Fitting a minibinder to an exposed strand on a CinA family protein

The exposed edge of a β-strand poses a two-part chemical problem. Its backbone offers hydrogen bonds to any partner that lines up correctly, but water can make those bonds too, so a binder usually needs to bury some nonpolar surface as well. The target here, a CinA family protein from a Nitrospirota bacterium, presented such a strand, flanked by helices and loops that mixed greasy side chains with small polar ones.

The target sequence was: MLPDRERIIQAVHRYFIEHSLTLSVAESCTGGLIMHLVTITPGASRYFIGGVVAYSADIKRSLLGVPPGTIQTHGVVSQETALAMASGVRGIMKADIGISTTGNLGPEVLEGREVGLVCFGYSSQGKEATRVFRFKGTREEIKESAALYALQHLLDFLEE

The starting design, a 67-residue minibinder, was: QRELTPRQRAEAIRQVVELLRSQGIPVSPEDVRARPDGADDGVTAEADVRLPDGRVYPNIWLRLKPQ

Backbone model:
Amino acid sequence: MLPDRERIIQAVHRYFIEHSLTLSVAESCTGGLIMHLVTITPGASRYFIGGVVAYSADIKRSLLGVPPGTIQTHGVVSQETALAMASGVRGIMKADIGISTTGNLGPEVLEGREVGLVCFGYSSQGKEATRVFRFKGTREEIKESAALYALQHLLDFLEE
Amino acid sequence: QRELTPRQRAEAIRQVVELLRSQGIPVSPEDVRARPDGADDGVTAEADVRLPDGRVYPNIWLRLKPQ
């Protein structure tokens, strides 16, 4: 049972359609799950215009424009990298809003980051935000929780 | 099950190639595989890309532009 899941997805759909905004998504650790949640509801193409699954640091740099110095200094799992990913996907997709995820779903520690640590980026013209959260559970549970968290706090970002 | 027409497939591949090349990433149409995705007219495409650190396989989601 996922009543919050459906409510969150529908609230995102309504917000973007009512405000005539467009959305783009860059996913690392969530693997396309955010885009899946958005696109399984008919009508998403009215506002969701594109996205990228970018696991490698090379793709983060070359496609999303994440500065090499950001990854070198802060790592691939960081709020700085997440923000750059969100800004990058917003730019290449020419969307009003970009959001991103990058994190460590385990089973091993990555760059000194604990398992379950996920960083989120949010980007629009003139406004940026990041979030970080440590989720518990299996790899799949963390992925699902992170995808919903990203969409829930997208609403918070938009309404601030 | 929705399927892409040959025209839609060619257009999706063209858009992905254009996007990647616009960012300086060398790619050929034959390196891109597209399939329908989602409830609407979305497309997901996987590209086989050679970068300095090795080969990578980014996935790009695009909505098809109206004809």

Nothing was tested at the bench, and all the structures and binding effects described here were model predictions. A script chose each mutation and applied it to the parent sequence, meaning the best design found up to that point.

In the starting model, the binder's fourth strand ran along target residues G51 to V53, held by backbone hydrogen bonds from binder N59 and W61. On one side, the binder's first helix lay against target L63 and I92. On the other, binder D40 hydrogen-bonded to the target stretch from G43 to S45.

The first variant changed L to N at position 19, in the binder's first helix, where the leucine had rested against target I92. With asparagine in place, the binder was predicted to bind far worse than the parent sequence. The model found no convincing placement for it on the target. A polar amide probably made a poor cover for an isoleucine.

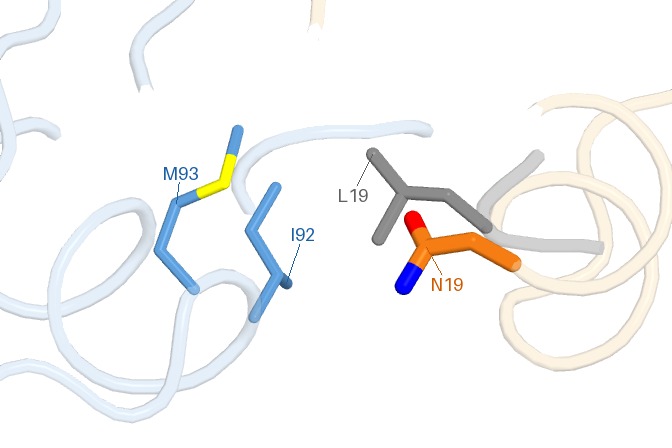
L to N at binder position 19 near target I92 and M93, with the old side chain in gray, the new one in orange and target residues in blue. These views use one predicted model apiece and draw its polar contacts as dashes; only those that persist from model to model count as bonds in the text.

The same leucine, with its contact to target I92, was then changed from L to T at position 19. Computed binding came out much poorer. Threonine still reached I92, but contacts shifted elsewhere: binder Y57 picked up target S62 and L63, while binder L51 and V56 let go of target D58 and I59, respectively. Both replacements were more polar than leucine and offered less hydrocarbon, suggesting that this spot needed a substantial nonpolar side chain.

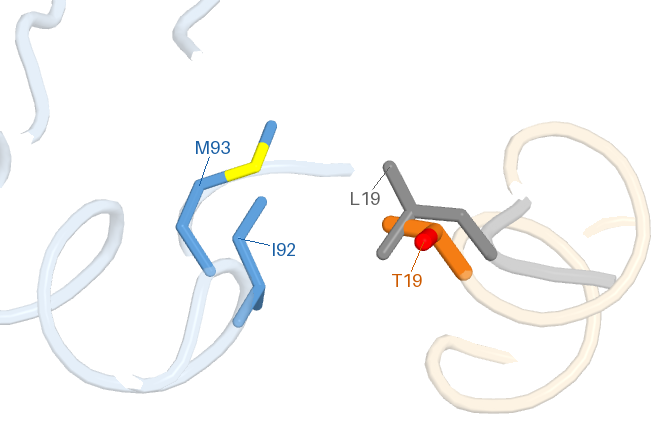
L to T at binder position 19, beside target I92 and M93.

Next came I to T at position 25, a binder loop residue that had leaned on target S62 and L63. Given this mutation, the variant was expected to fall far short of the parent sequence. No reliable complex emerged. Threonine keeps isoleucine's branched shape but is shorter and carries a hydroxyl, so it probably shielded L63 less well.

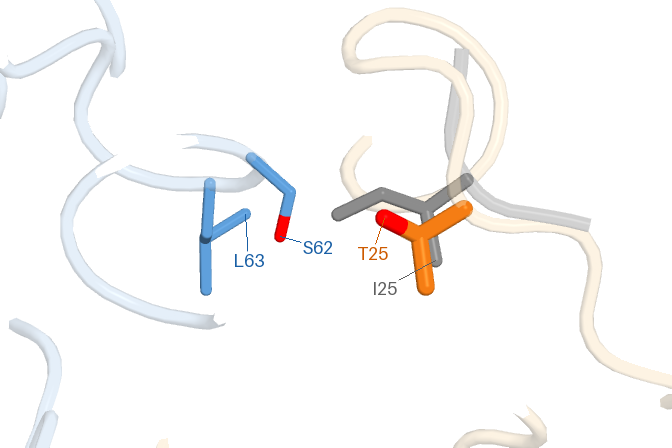
I to T at binder position 25, with target S62 and L63.

Binder P58, in the loop leading into the fourth strand, had touched target I59. With P to Q at position 58, the predicted binding was far weaker, and the model could not settle on a bound arrangement. Proline supplies a compact nonpolar ring and also restrains the backbone, and either loss could have mattered so close to the strand pairing.

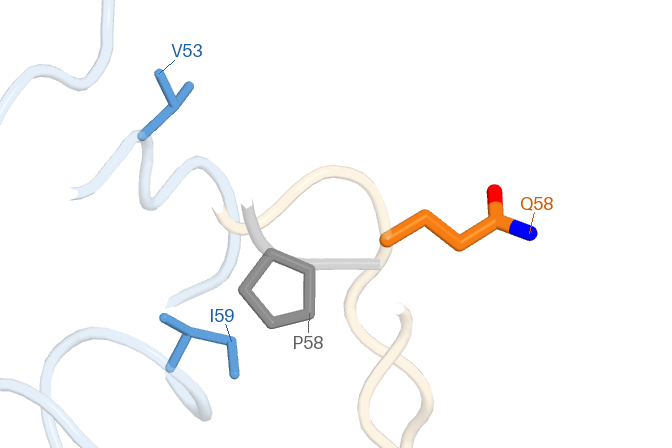
P to Q at binder position 58, near target V53 and I59.

Within that strand, I to Q at position 60 replaced a residue that only grazed target G51, V52, L63 and M93. Binding was likely to be much poorer, according to the model, which gave no trustworthy placement. Light as those contacts were, their surroundings were nonpolar, and an amide there may have lacked hydrogen-bond partners.

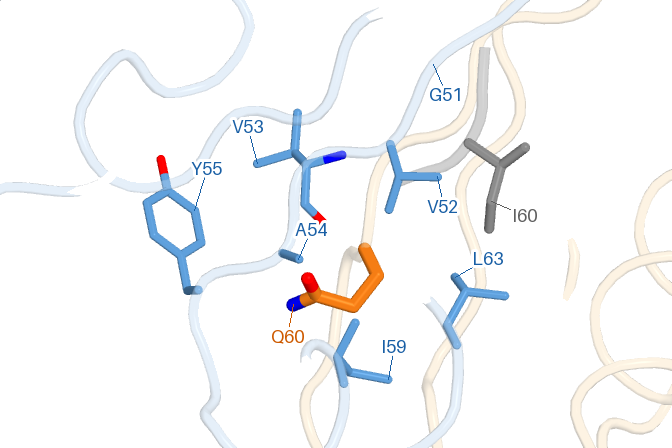
I to Q at binder position 60, with target G51 to Y55, I59 and L63.

The binder's second strand was the site of T to I at position 44. The threonine had made no consistent contact with the target. This variant was expected to surpass the parent sequence in binding. The isoleucine nestled against target T39, S45 and F48, and binder Y57 gained contacts with target I59, S62 and L63, although a few others dropped away, including that of binder L51 with target D58. The longer, greasier side chain apparently reached surface that threonine had left uncovered. I44 was carried forward in the new parent sequence.

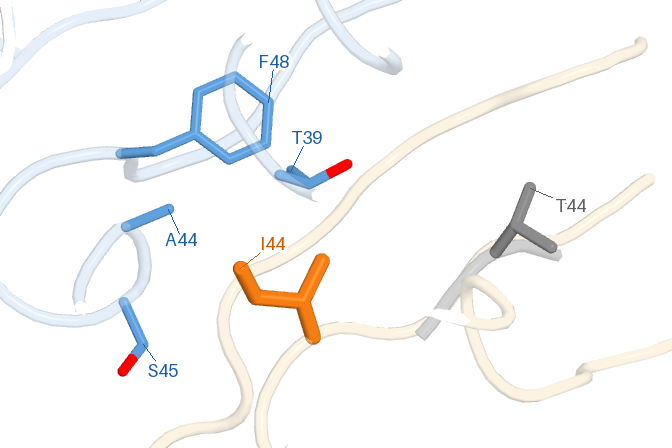
T to I at binder position 44, among target T39, A44, S45 and F48.

On that background came V to F at position 56, in the binder's third strand, where the valine just brushed target I59. With phenylalanine in place, the binder was modelled as binding far worse, and its position on the target became uncertain. So faint a contact did not explain the result, though the bulky ring may have disturbed the binder's own sheet.

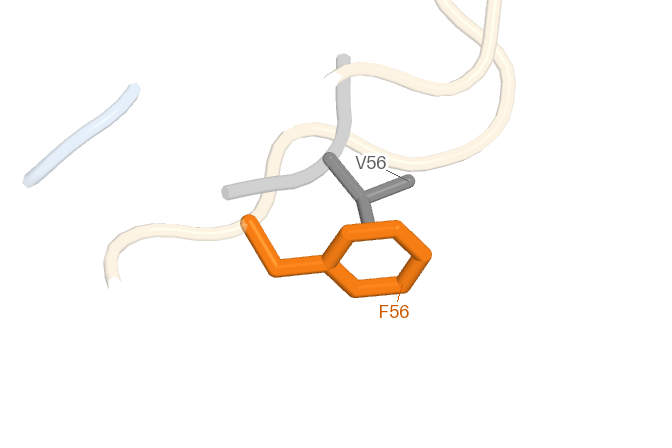
V to F at binder position 56, with no target residue near enough to draw.

Back in the first helix, Q to R at position 15 added a positive charge at a residue with no lasting target contact. Predicted binding was much poorer, with no dependable docked structure. The contacts offered no explanation.

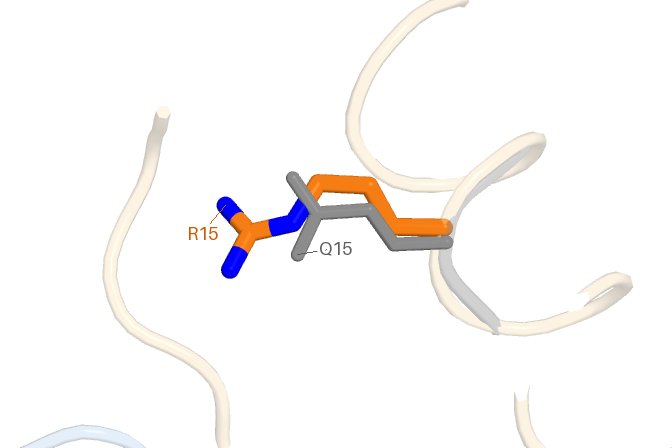
Q to R at binder position 15, with no target residue close enough to show.

The mutation V to I at position 43 lengthened a binder loop residue that had sat against target S45. The variant was expected to fall well below the parent sequence, and the model could not place it with confidence. One extra methylene group is a small change, but this loop also carried binder D40, whose hydrogen bonds may have left little room for adjustment.

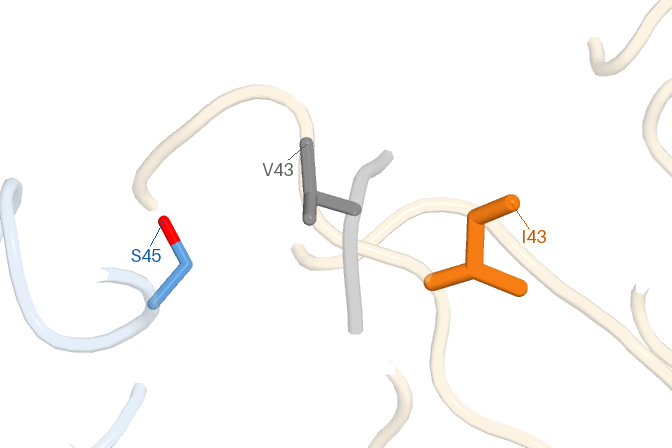
V to I at binder position 43, next to target S45.

Binder N59 had engaged target V53 through both a backbone hydrogen bond and side-chain packing. With N to G at position 59, the binder was predicted to bind better. The hydrogen bond survived, as it needed no side chain, and binder W61 now lay against V53, giving up target H36 and T39. Removing the asparagine may have cleared space for the tryptophan, or glycine's flexibility may have eased the strand pairing. G59 joined I44 in the parent sequence.

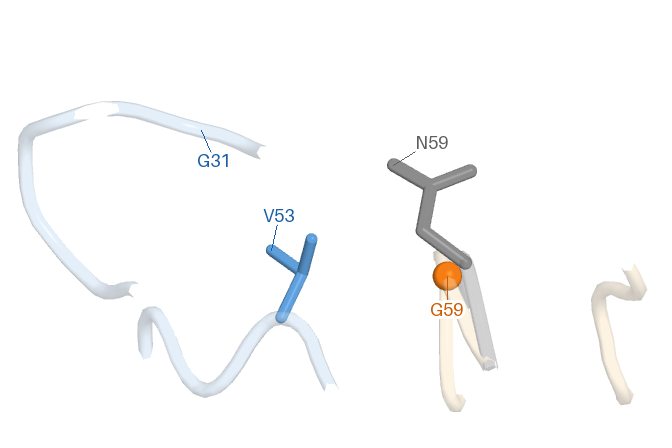
N to G at binder position 59, with target G31 and V53.

Another variant removed a negative charge through E to A at position 30, a binder loop residue that did not regularly touch the target. Computed binding was comparable to that of the parent sequence. Alanine made no steady contact either, although binder P58 picked up target V53. The glutamate seemed to contribute little, and the mutation was not kept.

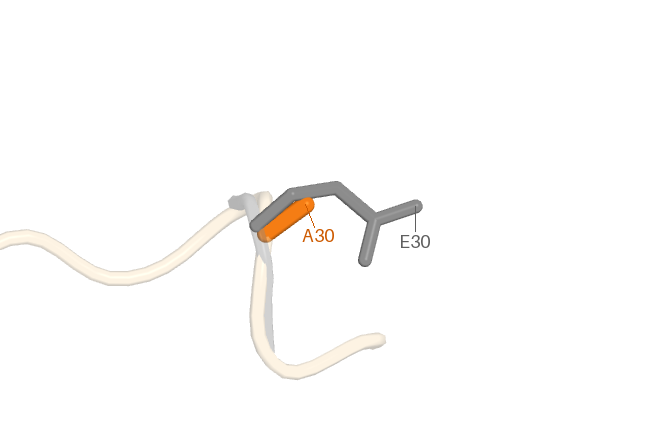
E to A at binder position 30, with no target residue within drawing distance.

Then W to Y at position 61 exchanged one aromatic for another. The tryptophan had spanned target M35, F48 and V53 while its backbone bonded to target G51. Given tyrosine, the variant was expected to trail the parent sequence by a wide margin. Of those partners only V53 remained, and the backbone hydrogen bond moved there from G51. Binder D37, V43 and I44 also lost their respective contacts with target T39, S45 and A44. The smaller, more polar ring probably could not bridge the same patch, letting the strand slip.

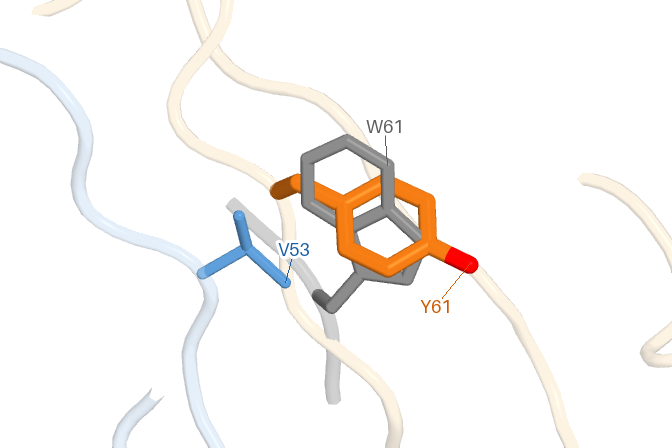
W to Y at binder position 61, beside target V53.

Binder Q23, in the first helix, had rested on target I92. With Q to T at position 23, the binder was predicted to bind far worse, and no credible complex was found. Glutamine's methylene groups can cover nonpolar surface, whereas threonine has less reach and is less comfortable in a helix. Either difference could have been responsible.

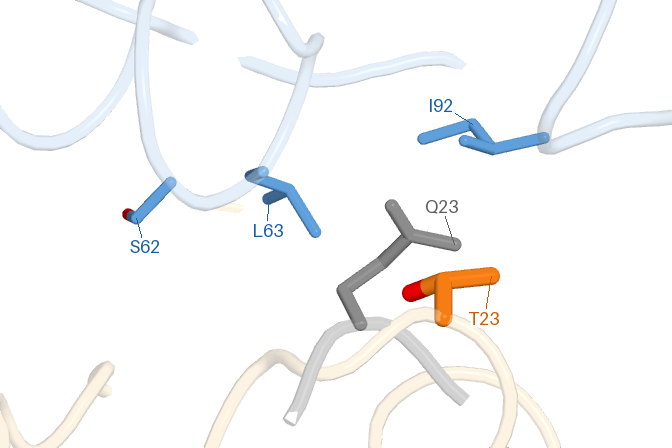
Q to T at binder position 23, near target S62, L63 and I92.

In the third strand, Y to L at position 57 replaced a ring that had lain across target I59 and L63. Modelled binding was much poorer, and the binder had no well-defined place on the target. Leucine was hydrophobic too, so the likely loss was the length and flat face of the tyrosine.

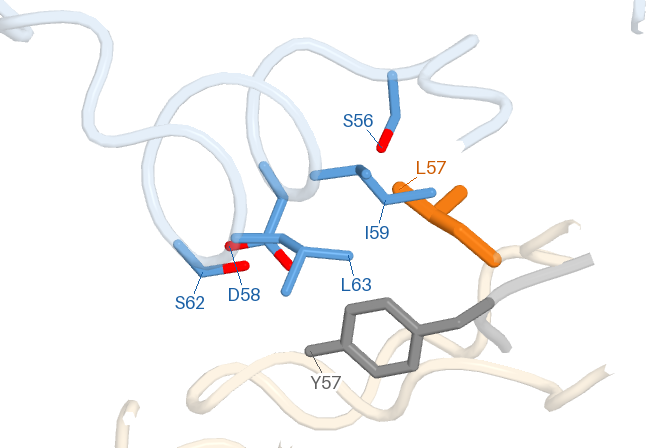
Y to L at binder position 57, with target S56, D58, I59, S62 and L63.

The mutation L to F at position 20 enlarged a binder helix residue that had met target L63. The variant was expected to fall far behind the parent sequence, and its docking was unresolved. A rigid ring may have been too bulky for the space between the helix and the target.

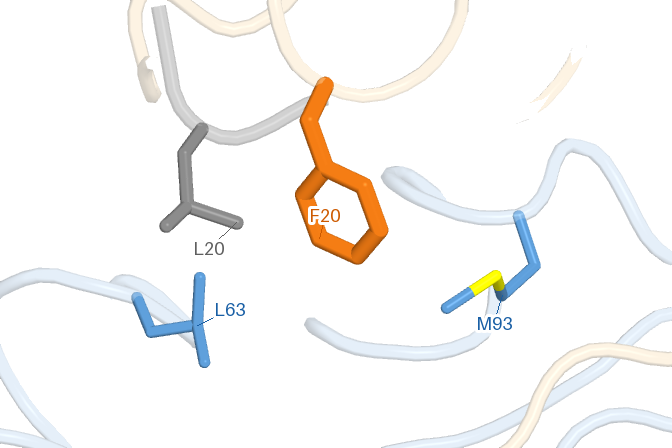
L to F at binder position 20, near target L63 and M93.

Binder L62, in the fourth strand, had pressed against target M93. With L to F at position 62, predicted binding was far weaker. The ring contacted target V52 and L63 instead, and the whole binder shifted. Binder R55 gained a salt bridge to target D58 but also approached the like-charged target R61. Meanwhile, binder L20 lost target L63, and binder D37 and D40 lost hydrogen bonds to target T39 and the S45 backbone. Accommodating the ring seemed to pull established contacts apart.

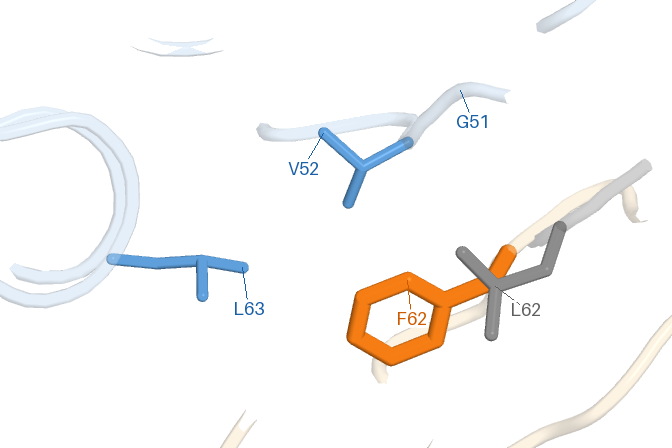
L to F at binder position 62, with target G51, V52 and L63.

The best design overall carried T to I at position 44 and N to G at position 59. It was predicted to bind far better than the starting design, with a confidently modelled interface.

Its sequence was: QRELTPRQRAEAIRQVVELLRSQGIPVSPEDVRARPDGADDGVIAEADVRLPDGRVYPGIWLRLKPQ

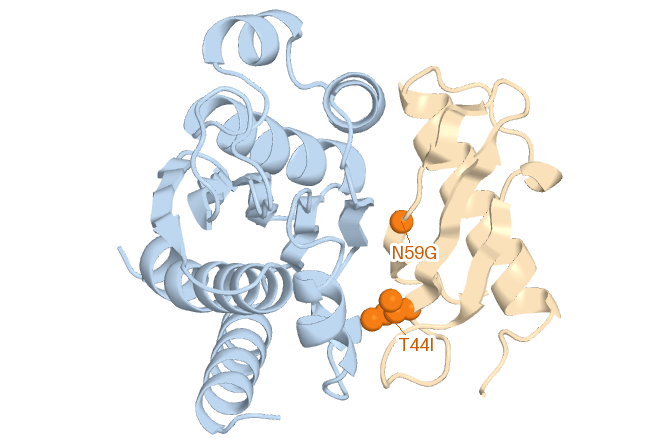
The final complex, with the target in pale blue, the binder in pale orange and the side chains that differ from the start as orange spheres.

For this target, the predictions favored backbone pairing with closely fitted nonpolar packing on both sides. Binder positions 59, 61 and 63 hydrogen-bonded to the backbone of target V53, G51 and I49. The preferred side chains were glycine at 59, a broad tryptophan at 61 to span target M35, F48 and V53, and isoleucine at 44 to reach F48. Binder D37 and D40 supplied hydrogen bonds to target T39 and G43 to S45, though neither they nor R63 were varied.

Across the strand, target I59, L63, I92 and M93 were best served by leucines at binder positions 19, 20 and 62, isoleucines at 25 and 60, a long glutamine at 23, tyrosine at 57 and proline at 58. The predictions argued against polar replacements for the nonpolar residues there, against smaller substitutes for W61 or Y57, and against extra bulk at 20, 43, 56 or 62. They also disfavored arginine at 15, despite that position's lack of steady contact. Added hydrocarbon was favored only where it appeared to have room to reach uncovered target surface.